The starting design is an antibody Fv, made of heavy (HC) and light (LC) variable domains, set against an acyl carrier protein from the Bacteroidota/Chlorobiota group. All structures and binding effects described here are computed predictions, and none has been measured.

Target sequence: MSTIINRDSLLELLSTRLQLLEIEKGDVDTEQSLFEQGILDSLSFLEFAVEIEGKYDIELDFSELEPTEFNSIEKLSKIIENAN

Starting design: VH: DVQLQESGPSLVKPSQTLSLTCSVTGDSKRILMWSWIRKFPGNRLEYMGYVRYDGSTYYNPSLKSRISITRDTSKNQYYLDLNSVTTEDTATYYCANGIGVYWGQGTLVTVSA VL: DIVLTQSPATLSVTPGNSVSLSCRASQSVILFLHWYQQKSHESPRLLIKFARVRESGIPSRFSGSGSGTDFTLSINSVETEDFGMYFCQQSQEKPRTFGGGTKLEIK

A model of the two together, with the target as the first chain:
């Protein structure tokens, strides 16, 4: 399923950050907020958003979304799927 | 380029329904959320609610279910209905998208007997 | 509801000088804090989104910083066109809320 593929791709984009945080990919809760898990903060989220746009060749306008619509791996993968 | 414009009455009597229209022109396909915001005398801003591209809505609980936000996508128009108004609803009403990249010019609505 | 406290309420400045405006949230809004300018008889204009990202078309003398509960809007070398009201807004939690504003006026 494209959603499953996008989740793995998003986790791979996070791999350097996860290494720095000493978090295993398998320990990331894909349905919970990346901010509440301590995986992203305001700066790293902006960097991550740029990486997503580059990898999937899409334009994301987070100005038109609620935070709860993009704050988890699962939600981001659905946004990416719908943008393709 | 996108432009928003509010229209509706400038004077409404207590207990009536305030009805406003937000008309949108230009390339609005990227806009997913249409909000209503009001500014009371004294510069206090209140976020009233929104309607999204899929028809889903959010309303500020402070409005006690008096609010309805609807859309007509064929006319590219978005509507605010605020029921049972009182003088405390006197404010300048704005429509805006998302977090407010685009704003209408605002329309002052006075609620007075 | 998240309360946003802006300070100072009024800031008088001579054009050419730099200023900083404060917005403090009653609980963390992470990065979901936005800054707007509103001049007399005009609609609000988005300056800074997501605490730090300047909106397209906004002069580089405007910048934002902070995260969590403490946020700052900086205006480097204030110009006469910058006088007016400045508001912050949080979009972390519903209802979205605005600060009470800071009036920037000529000294």
């Amino acid at each position: 399923m494209s959603t499953i593929i996008n989740r793995d791709s998003l986790l791979e984009l996070l791999s350097t950050r996860l290494q720095l945080l000493e978090i295993e990919k398998g320990d990331v809760d894909t349905e919970q907020s990346l901010f509440e898990q301590g995986i992203l903060d305001s700066l790293s989220f902006l960097e991550f958003a740029v990486e997503i746009e580059g990898k999937y060749d899409i334009e994301l306008d987070f100005s038109e979304l609620e935070p709860t619509e993009f704050n988890s791996i699962e939600k981001l993968s659905k946004i990416i799927e719908n943008a393709n | 380029d996108v432009q928003l414009q509010e229209s509706g009455p400038s004077l409404v009597k207590p207990s009536q329904t305030l009805s406003l229209t937000c008309s949108v022109t230009g390339d609005s396909k990227r806009i997913l959320m249409w909000s209503w915001i009001r500014k009371f005398p004294g510069n206090r801003l209140e976020y009233m609610g929104y309607v999204r591209y899929d028809g889903s809505t959010y309303y500020n609980p402070s409005l006690k279910s008096r609010i309805s936000i609807t859309r007509d996508t064929s006319k590219n128009q978005y509507y605010l209905d605020l029921n049972s108004v009182t003088t405390e609803d006197t404010a300048t009403y704005y429509c805006a998208n998302g977090i407010g990249v685009y704003w209408g010019q605002g329309t002052l609505v006075t609620v007075s007997a | 509801d998240i309360v946003l406290t802006q300070s100072p309420a009024t800031l008088s400045v001579t054009p050419g000088n730099s200023v900083s405006l404060s917005c403090r949230a009653s609980q963390s809004v992470i990065l979901f804090l936005h800054w707007y300018q509103q001049k007399s008889h005009e609609s609000p204009r988005l300056l800074i989104k997501f605490a730090r990202v300047r909106e397209s078309g906004i002069p580089s003398r405007f910048s934002g910083s902070g995260s969590g509960t403490d946020f700052t809007l900086s205006i480097n070398s204030v110009e006469t066109e910058d006088f007016g009201m400045y508001f912050c807004q949080q979009s972390q939690e519903k209802p979205r809320t605005f600060g009470g504003g800071t009036k920037l006026e000529i000294k």

Numbering runs sequentially along each chain and follows no antibody scheme. Binder residues carry HC or LC, and residues without a chain label belong to the target.

The heavy chain sits on an acidic stretch of the target. HC Leu32 and HC Met33 hydrogen-bond to Glu64 through their backbones, HC Asn97 also bonds to Glu64, and HC Ile99 pairs backbone to backbone with Ser63. HC Tyr50 donates a hydrogen bond to Glu66, and HC Arg52 forms a salt bridge with Glu69.

The light chain covers a more hydrophobic surface. LC Ile30, LC Leu31 and LC Phe32 gather around Phe35, LC Phe50 lies against Phe62 and Ser63, and LC Val53 meets Leu46. LC Lys94 and LC Arg96 reach Glu66, the arginine through a salt bridge.

Each variant is built from and compared with the reference, meaning the best design so far. The starting design is the first reference.

## Variant 1: HC Y50L

The predicted effect of HC Y50L is negative. In the reference, HC Tyr50 in CDR-H2 rests against Glu66 and hydrogen-bonds to it. Leucine has neither the hydroxyl nor the flat ring, and it would put a branched hydrocarbon beside a carboxylate. The variant has no reliable pose, however, so the contacts cannot establish what causes the decline. The reference stays.

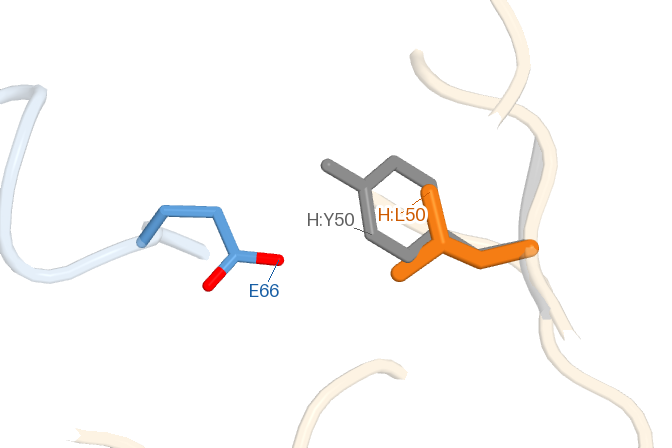
HC Y50L near Glu66, overlaid on the reference pose, with the old side chain in gray, the new one in orange and target residues in blue. Here and below, any dashes link polar atoms that lie close in one sampled model; only those that persist from model to model count as bonds in the text.

## Variant 2: HC I31N + HC R52N

For HC I31N + HC R52N, the predicted effect is strongly negative. HC Ile31 in CDR-H1 only grazes Glu64, whereas HC Arg52 in CDR-H2 makes the salt bridge to Glu69. Asparagine is shorter than arginine and uncharged, so it cannot reproduce that ion pair. This is the likelier source of the loss, but the pose is uncertain and the two substitutions are not separated. Neither is kept.

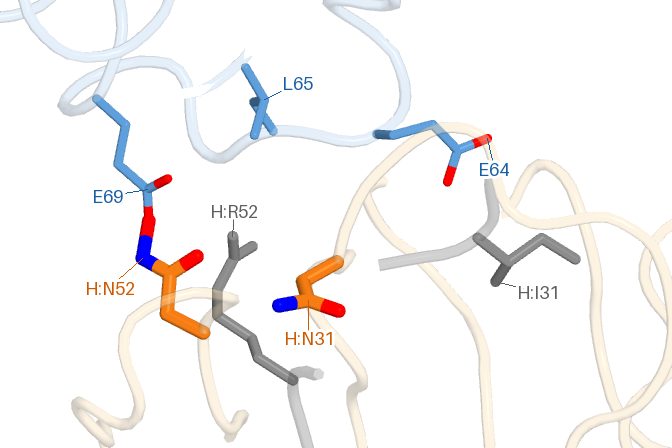
HC R52N and HC I31N, shown with the target's Glu64, Leu65 and Glu69.

## Variant 3: LC F32E + LC R96K

LC F32E + LC R96K has a large negative predicted effect. LC Phe32 in CDR-L1 normally nestles against Phe35, Pro67 and Phe70, and glutamate would bring a charge into that nonpolar cluster, on an already acidic target. In CDR-L3, lysine retains the charge of LC Arg96 but lacks the broad guanidinium group that engages Glu66. With no dependable pose, either change or both could be responsible. The reference is unchanged.

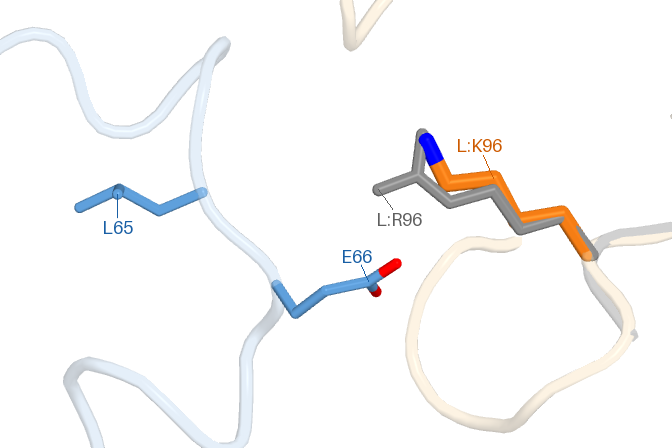
LC R96K beside Leu65 and Glu66, superimposed on the reference pose.

## Variant 4: HC M33R + LC F50M

Combining HC M33R + LC F50M gives a strongly negative predicted effect. HC Met33 in CDR-H1 bonds to Glu64 through its backbone and lies against Glu66. Arginine might seem suited to these glutamates, but it needs room for a large, solvated end group. In CDR-L2, methionine replaces the rigid ring of LC Phe50, which covers Phe62 and Ser63, with a flexible chain. Both are plausible costs, though no clear pose emerges to distinguish them, and both substitutions are dropped.

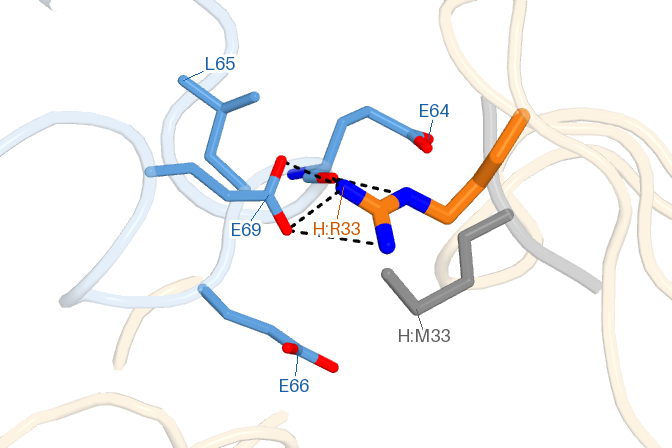
HC M33R with the target's Glu64, Leu65, Glu66 and Glu69.

## Variant 5: HC Y50L + LC Q92L

With HC Y50L + LC Q92L, the predicted effect is again negative and large. The heavy-chain change removes the tyrosine that meets Glu66, while LC Gln92 in CDR-L3 has only marginal contact with Pro67 to lose. The pair fares worse than HC Y50L alone, suggesting that the light-chain leucine adds a cost. The model cannot place this variant confidently, so that cost has no visible explanation. The reference holds.

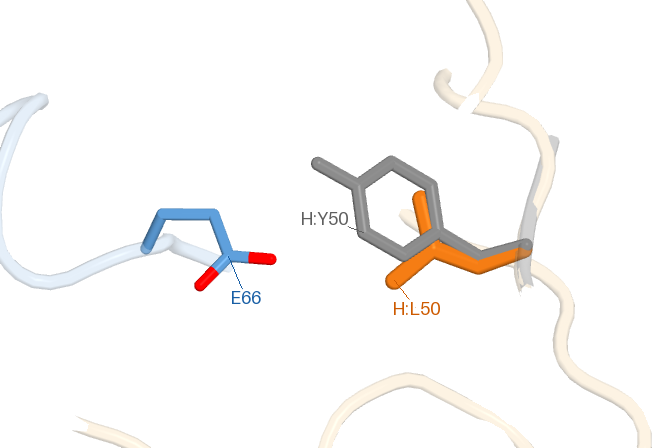
HC Y50L next to Glu66, laid onto the reference pose.

## Variant 6: HC L32F

On its own, HC L32F produces a negative predicted effect. HC Leu32 in CDR-H1 leans on Glu64 and hydrogen-bonds to it through the backbone. Phenylalanine has the same backbone groups, so the difficulty presumably comes from its ring, which adds rigid bulk and offers little to an acidic neighbor. This remains an inference because the pose is unresolved. The substitution is discarded.

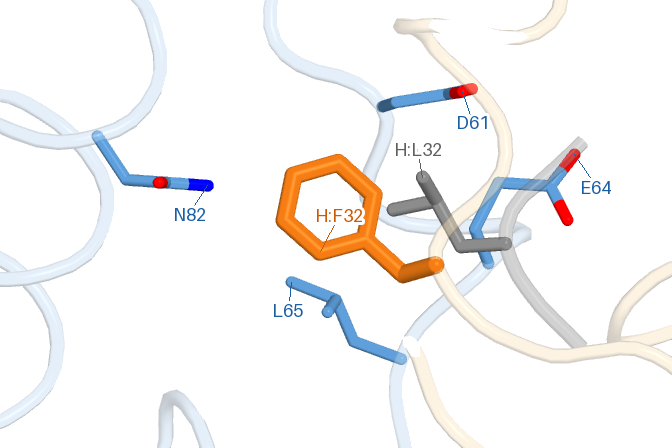
HC L32F, drawn with the target's Asp61, Glu64, Leu65 and Asn82.

## Variant 7: LC F50L + LC R96K

The pair LC F50L + LC R96K yields a sharply negative predicted effect. Leucine keeps LC position 50 hydrophobic but gives up the aromatic face presented to Phe62, and lysine again alters the group that pairs with Glu66. No trustworthy pose results. Changes that look conservative can evidently be costly together, although neither is tested alone here. The starting design remains the reference.

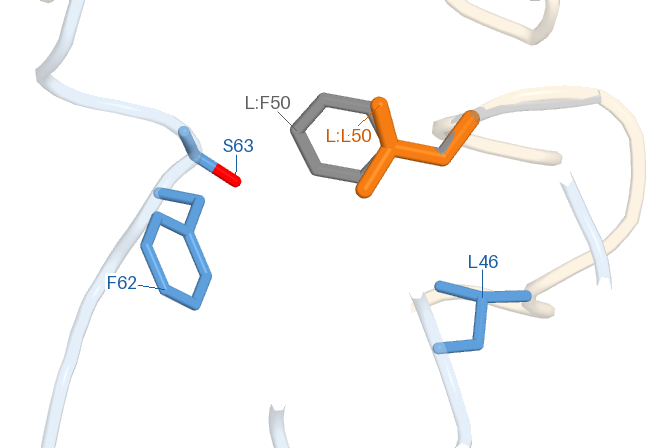
LC F50L among Leu46, Phe62 and Ser63, placed on the reference pose.

## Variant 8: HC Y50F + LC L31F + LC Q92L

For HC Y50F + LC L31F + LC Q92L, the predicted effect is about neutral. HC Phe50 still lies against Glu66 but cannot hydrogen-bond to it. LC Phe31 in CDR-L1 keeps the leucine's contacts with Phe35, Ser42 and Phe45 and extends to Asp41, while LC Leu92 settles onto Pro67. Elsewhere, HC Arg30 gains a salt bridge to Glu59.

Gains and losses may cancel, or each may be small. Either way, the design can do without the tyrosine's hydrogen bond in this combination. The variant does not replace the reference.

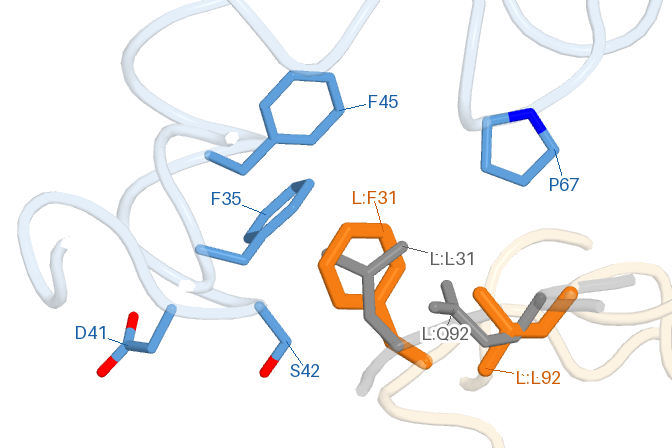
LC L31F and LC Q92L with the target's Phe35, Asp41, Ser42, Phe45 and Pro67.

## Variant 9: HC G98K

A large negative predicted effect follows from HC G98K. HC Gly98 in CDR-H3 lightly touches Ser63 and Glu64, and it lies between HC Asn97 and HC Ile99, both hydrogen-bonded to the target. Glycine permits close approach and backbone angles that other residues resist. Lysine probably crowds or reshapes this loop despite its complementary charge, though there is no firm pose to confirm it. The glycine stays.

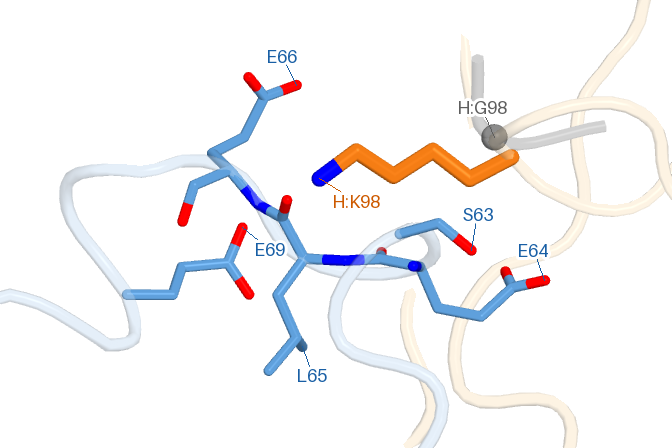
HC G98K alongside the target's Ser63, Glu64, Leu65, Glu66 and Glu69.

## Variant 10: HC L32S + HC R52G

The predicted effect is negative for HC L32S + HC R52G. Serine offers less surface to Glu64 than leucine does, and glycine removes the side chain that bridges to Glu69. The binding geometry is left uncertain. Both variants that replace HC Arg52 do poorly, which is consistent with a useful salt bridge, but each also carries another substitution. This pair is set aside.

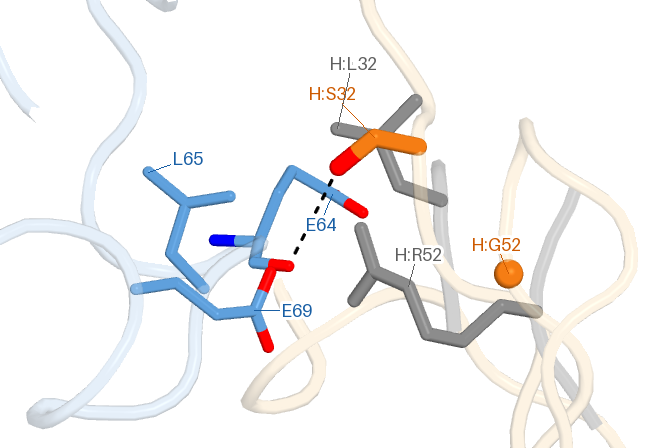
HC L32S and HC R52G near the target's Glu64, Leu65 and Glu69.

## Variant 11: HC L32K

HC L32K has a positive predicted effect. HC Lys32 preserves the backbone hydrogen bond to Glu64, although the leucine's packing is no longer seen, and nearby HC Arg30 gains a salt bridge to Glu59. The lysine forms no salt bridge of its own. A reasonable inference is that a flexible, positively charged side chain suits this acidic surface better than leucine or the phenylalanine tried earlier. This variant becomes the reference.

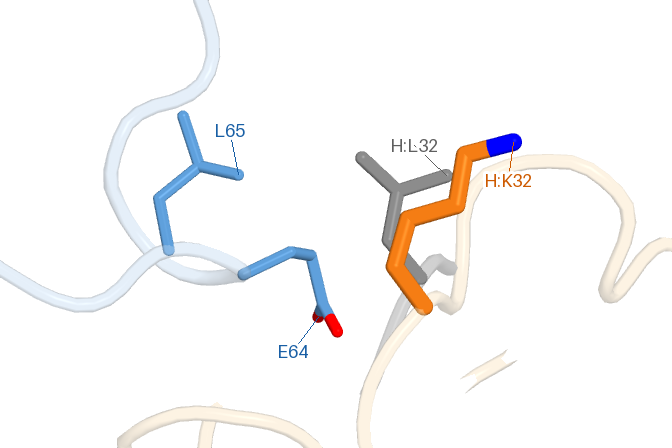
HC L32K with the target's Glu64 and Leu65.

## Variant 12: LC Q92L

Tested alone on the new reference, LC Q92L gives a negative predicted effect. The glutamine scarcely reaches Pro67, whereas the leucine packs against it, so the contacts do not explain the result. The polar amide may serve the antibody's own loop or its contact with water. Added hydrophobic contact is therefore no guarantee of improvement, and LC Gln92 is retained.

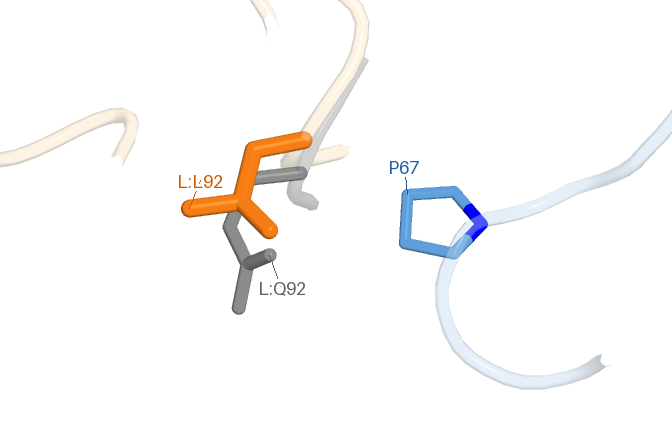
LC Q92L beside the target's Pro67.

## Variant 13: HC N97Y + LC F32L

HC N97Y + LC F32L carries a strongly negative predicted effect. HC Asn97 in CDR-H3 fits against Glu64 and hydrogen-bonds to it, a geometry that the much larger tyrosine is unlikely to match. LC Phe32 contacts Pro67 and Phe70 in this reference, and leucine would offer them a smaller, nonaromatic surface. Both sides of the interface change at once and no convincing pose is found, so the loss cannot be apportioned. Neither substitution goes forward.

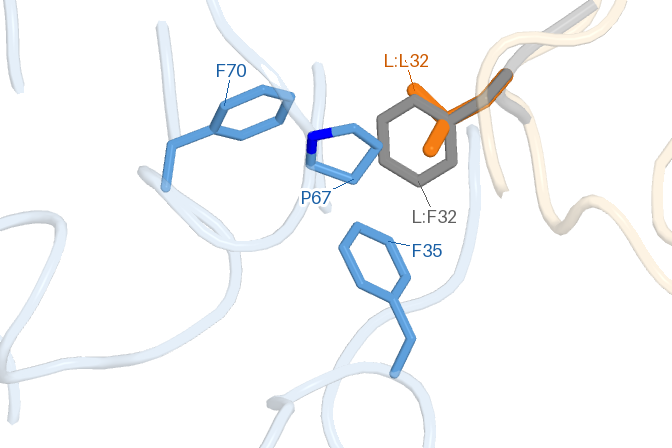
LC F32L with Phe35, Pro67 and Phe70, overlaid on the reference pose.

## Variant 14: HC M33A + LC F32L + LC Q92K

Together, HC M33A + LC F32L + LC Q92K have a large negative predicted effect. Alanine could keep the backbone bond from HC Met33 to Glu64 but removes most of the side chain. Leucine again replaces the ring facing Pro67 and Phe70, and lysine adds a charge near Pro67. The pose is indeterminate. Every variant lacking LC Phe32 suffers badly, which suggests that the ring matters without isolating its role. The reference stands.

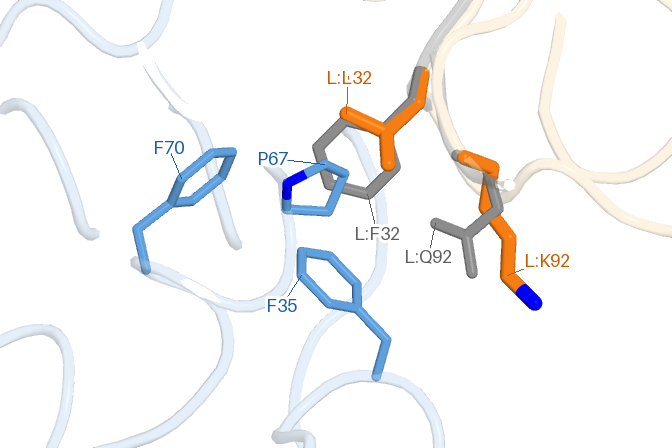
LC F32L and LC Q92K near Phe35, Pro67 and Phe70, superimposed on the reference pose.

## Variant 15: HC R30K + LC R52M

With HC R30K + LC R52M, the predicted effect is positive. HC Arg30 in CDR-H1 has salt bridges to Glu59 and Asp61 in the reference, and the lysine gives these up, merely brushing Glu64. Those ion pairs therefore appear dispensable. In CDR-L2, LC Met52 rests on Leu46 as the arginine did, but without holding a charge against a nonpolar side chain. That better match could explain the gain, although neither substitution is tested separately. Both enter the new reference.

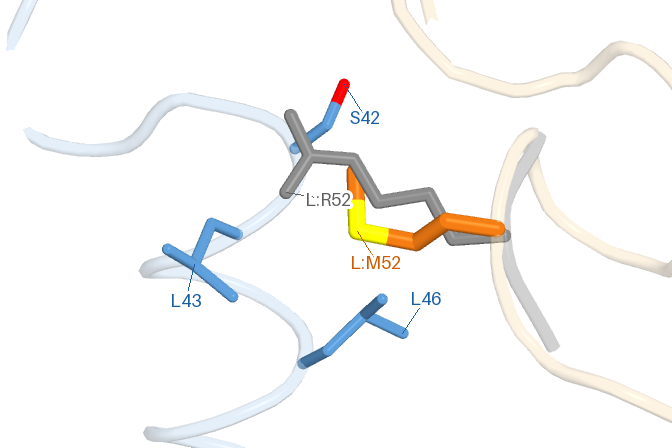
LC R52M with the target's Ser42, Leu43 and Leu46.

## Variant 16: HC I31V + HC Y50T + LC I30Y

The predicted effect of HC I31V + HC Y50T + LC I30Y is positive. HC Val31, like the isoleucine, only skims Glu64. HC Thr50 makes no consistent target contact, so the tyrosine's interactions with Glu66 disappear. LC Tyr30 in CDR-L1 keeps the contact with Phe35, now through an aromatic ring. Elsewhere, HC Met33 gains packing on Glu64 and Glu66, and HC Gly98 gains a backbone hydrogen bond to Glu64, while HC Asn97 loses its packing there.

The ring may suit Phe35 better, and the small threonine may let the heavy chain settle differently, but no single substitution can be credited. The earlier decline with HC Y50L may reflect leucine's own shape or polarity more than the missing hydrogen bond. All three substitutions are carried forward.

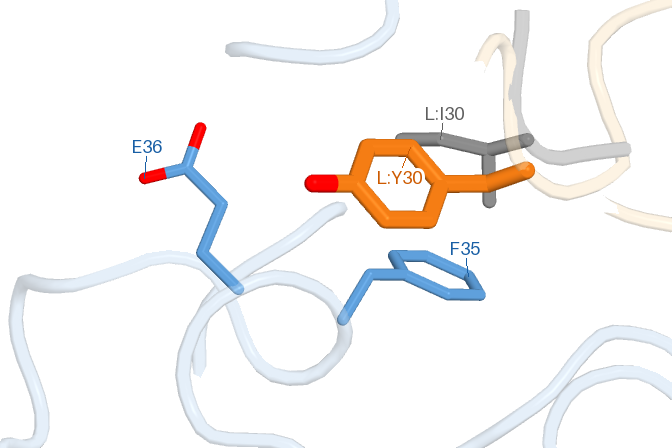
LC I30Y next to the target's Phe35 and Glu36.

## What the target asks of a binder

Variant 16 is the best design overall. It carries HC R30K + HC I31V + HC L32K + HC Y50T + LC I30Y + LC R52M. Its predicted advantage over the start is large, and its modelled interface is of moderate confidence.

Final design: VH: DVQLQESGPSLVKPSQTLSLTCSVTGDSKKVKMWSWIRKFPGNRLEYMGTVRYDGSTYYNPSLKSRISITRDTSKNQYYLDLNSVTTEDTATYYCANGIGVYWGQGTLVTVSA VL: DIVLTQSPATLSVTPGNSVSLSCRASQSVYLFLHWYQQKSHESPRLLIKFAMVRESGIPSRFSGSGSGTDFTLSINSVETEDFGMYFCQQSQEKPRTFGGGTKLEIK

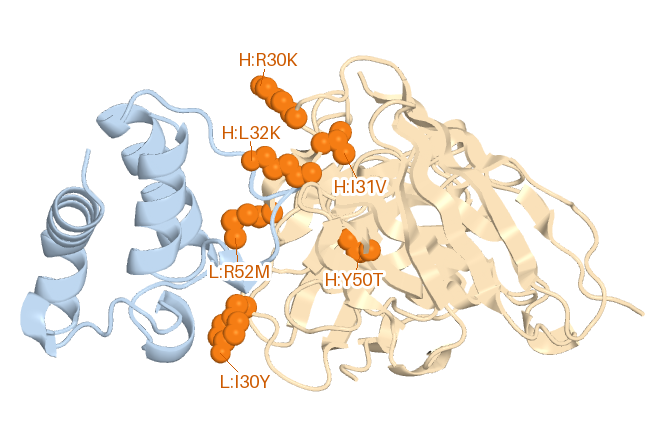
The whole final complex, with the target in pale blue, the binder in pale orange and side chains that differ from the start as orange spheres.

On the acidic stretch, the predictions favor close hydrogen bonding with selectively placed positive charge. Glu64 bonds to HC Asn97 and to the backbones of HC Lys32 and HC Gly98, while Ser63 pairs with the backbone of HC Ile99. HC Met33 lies along Glu64, Leu65 and Glu66. Arginines at HC 52 and LC 96 supply the salt bridges to Glu69 and Glu66. Lysine at HC 32 is the only improvement isolated by a single substitution, and HC 50 can be a small polar residue with no steady target contact.

On the hydrophobic surface, the predictions favor aromatic and other nonpolar side chains. LC Tyr30, LC Leu31 and LC Phe32 surround Phe35, with the last also covering Pro67 and Phe70, and LC Phe50 faces Phe62. LC Met52 and LC Val53 meet Leu46, while the backbone of LC Leu31 and the framework residue LC Ser67 hydrogen-bond to Ser42.

Single substitutions argue against lysine in place of HC Gly98, phenylalanine at HC 32, and leucine at HC 50 or LC 92. Combined substitutions argue, less directly, against replacing HC Met33, HC Arg52, HC Asn97, LC Phe32, LC Phe50 or LC Arg96. Overall, the predictions favor preserving the aromatic contacts and the tight fit of CDR-H3, and adding positive charge only where the acidic surface leaves room for it.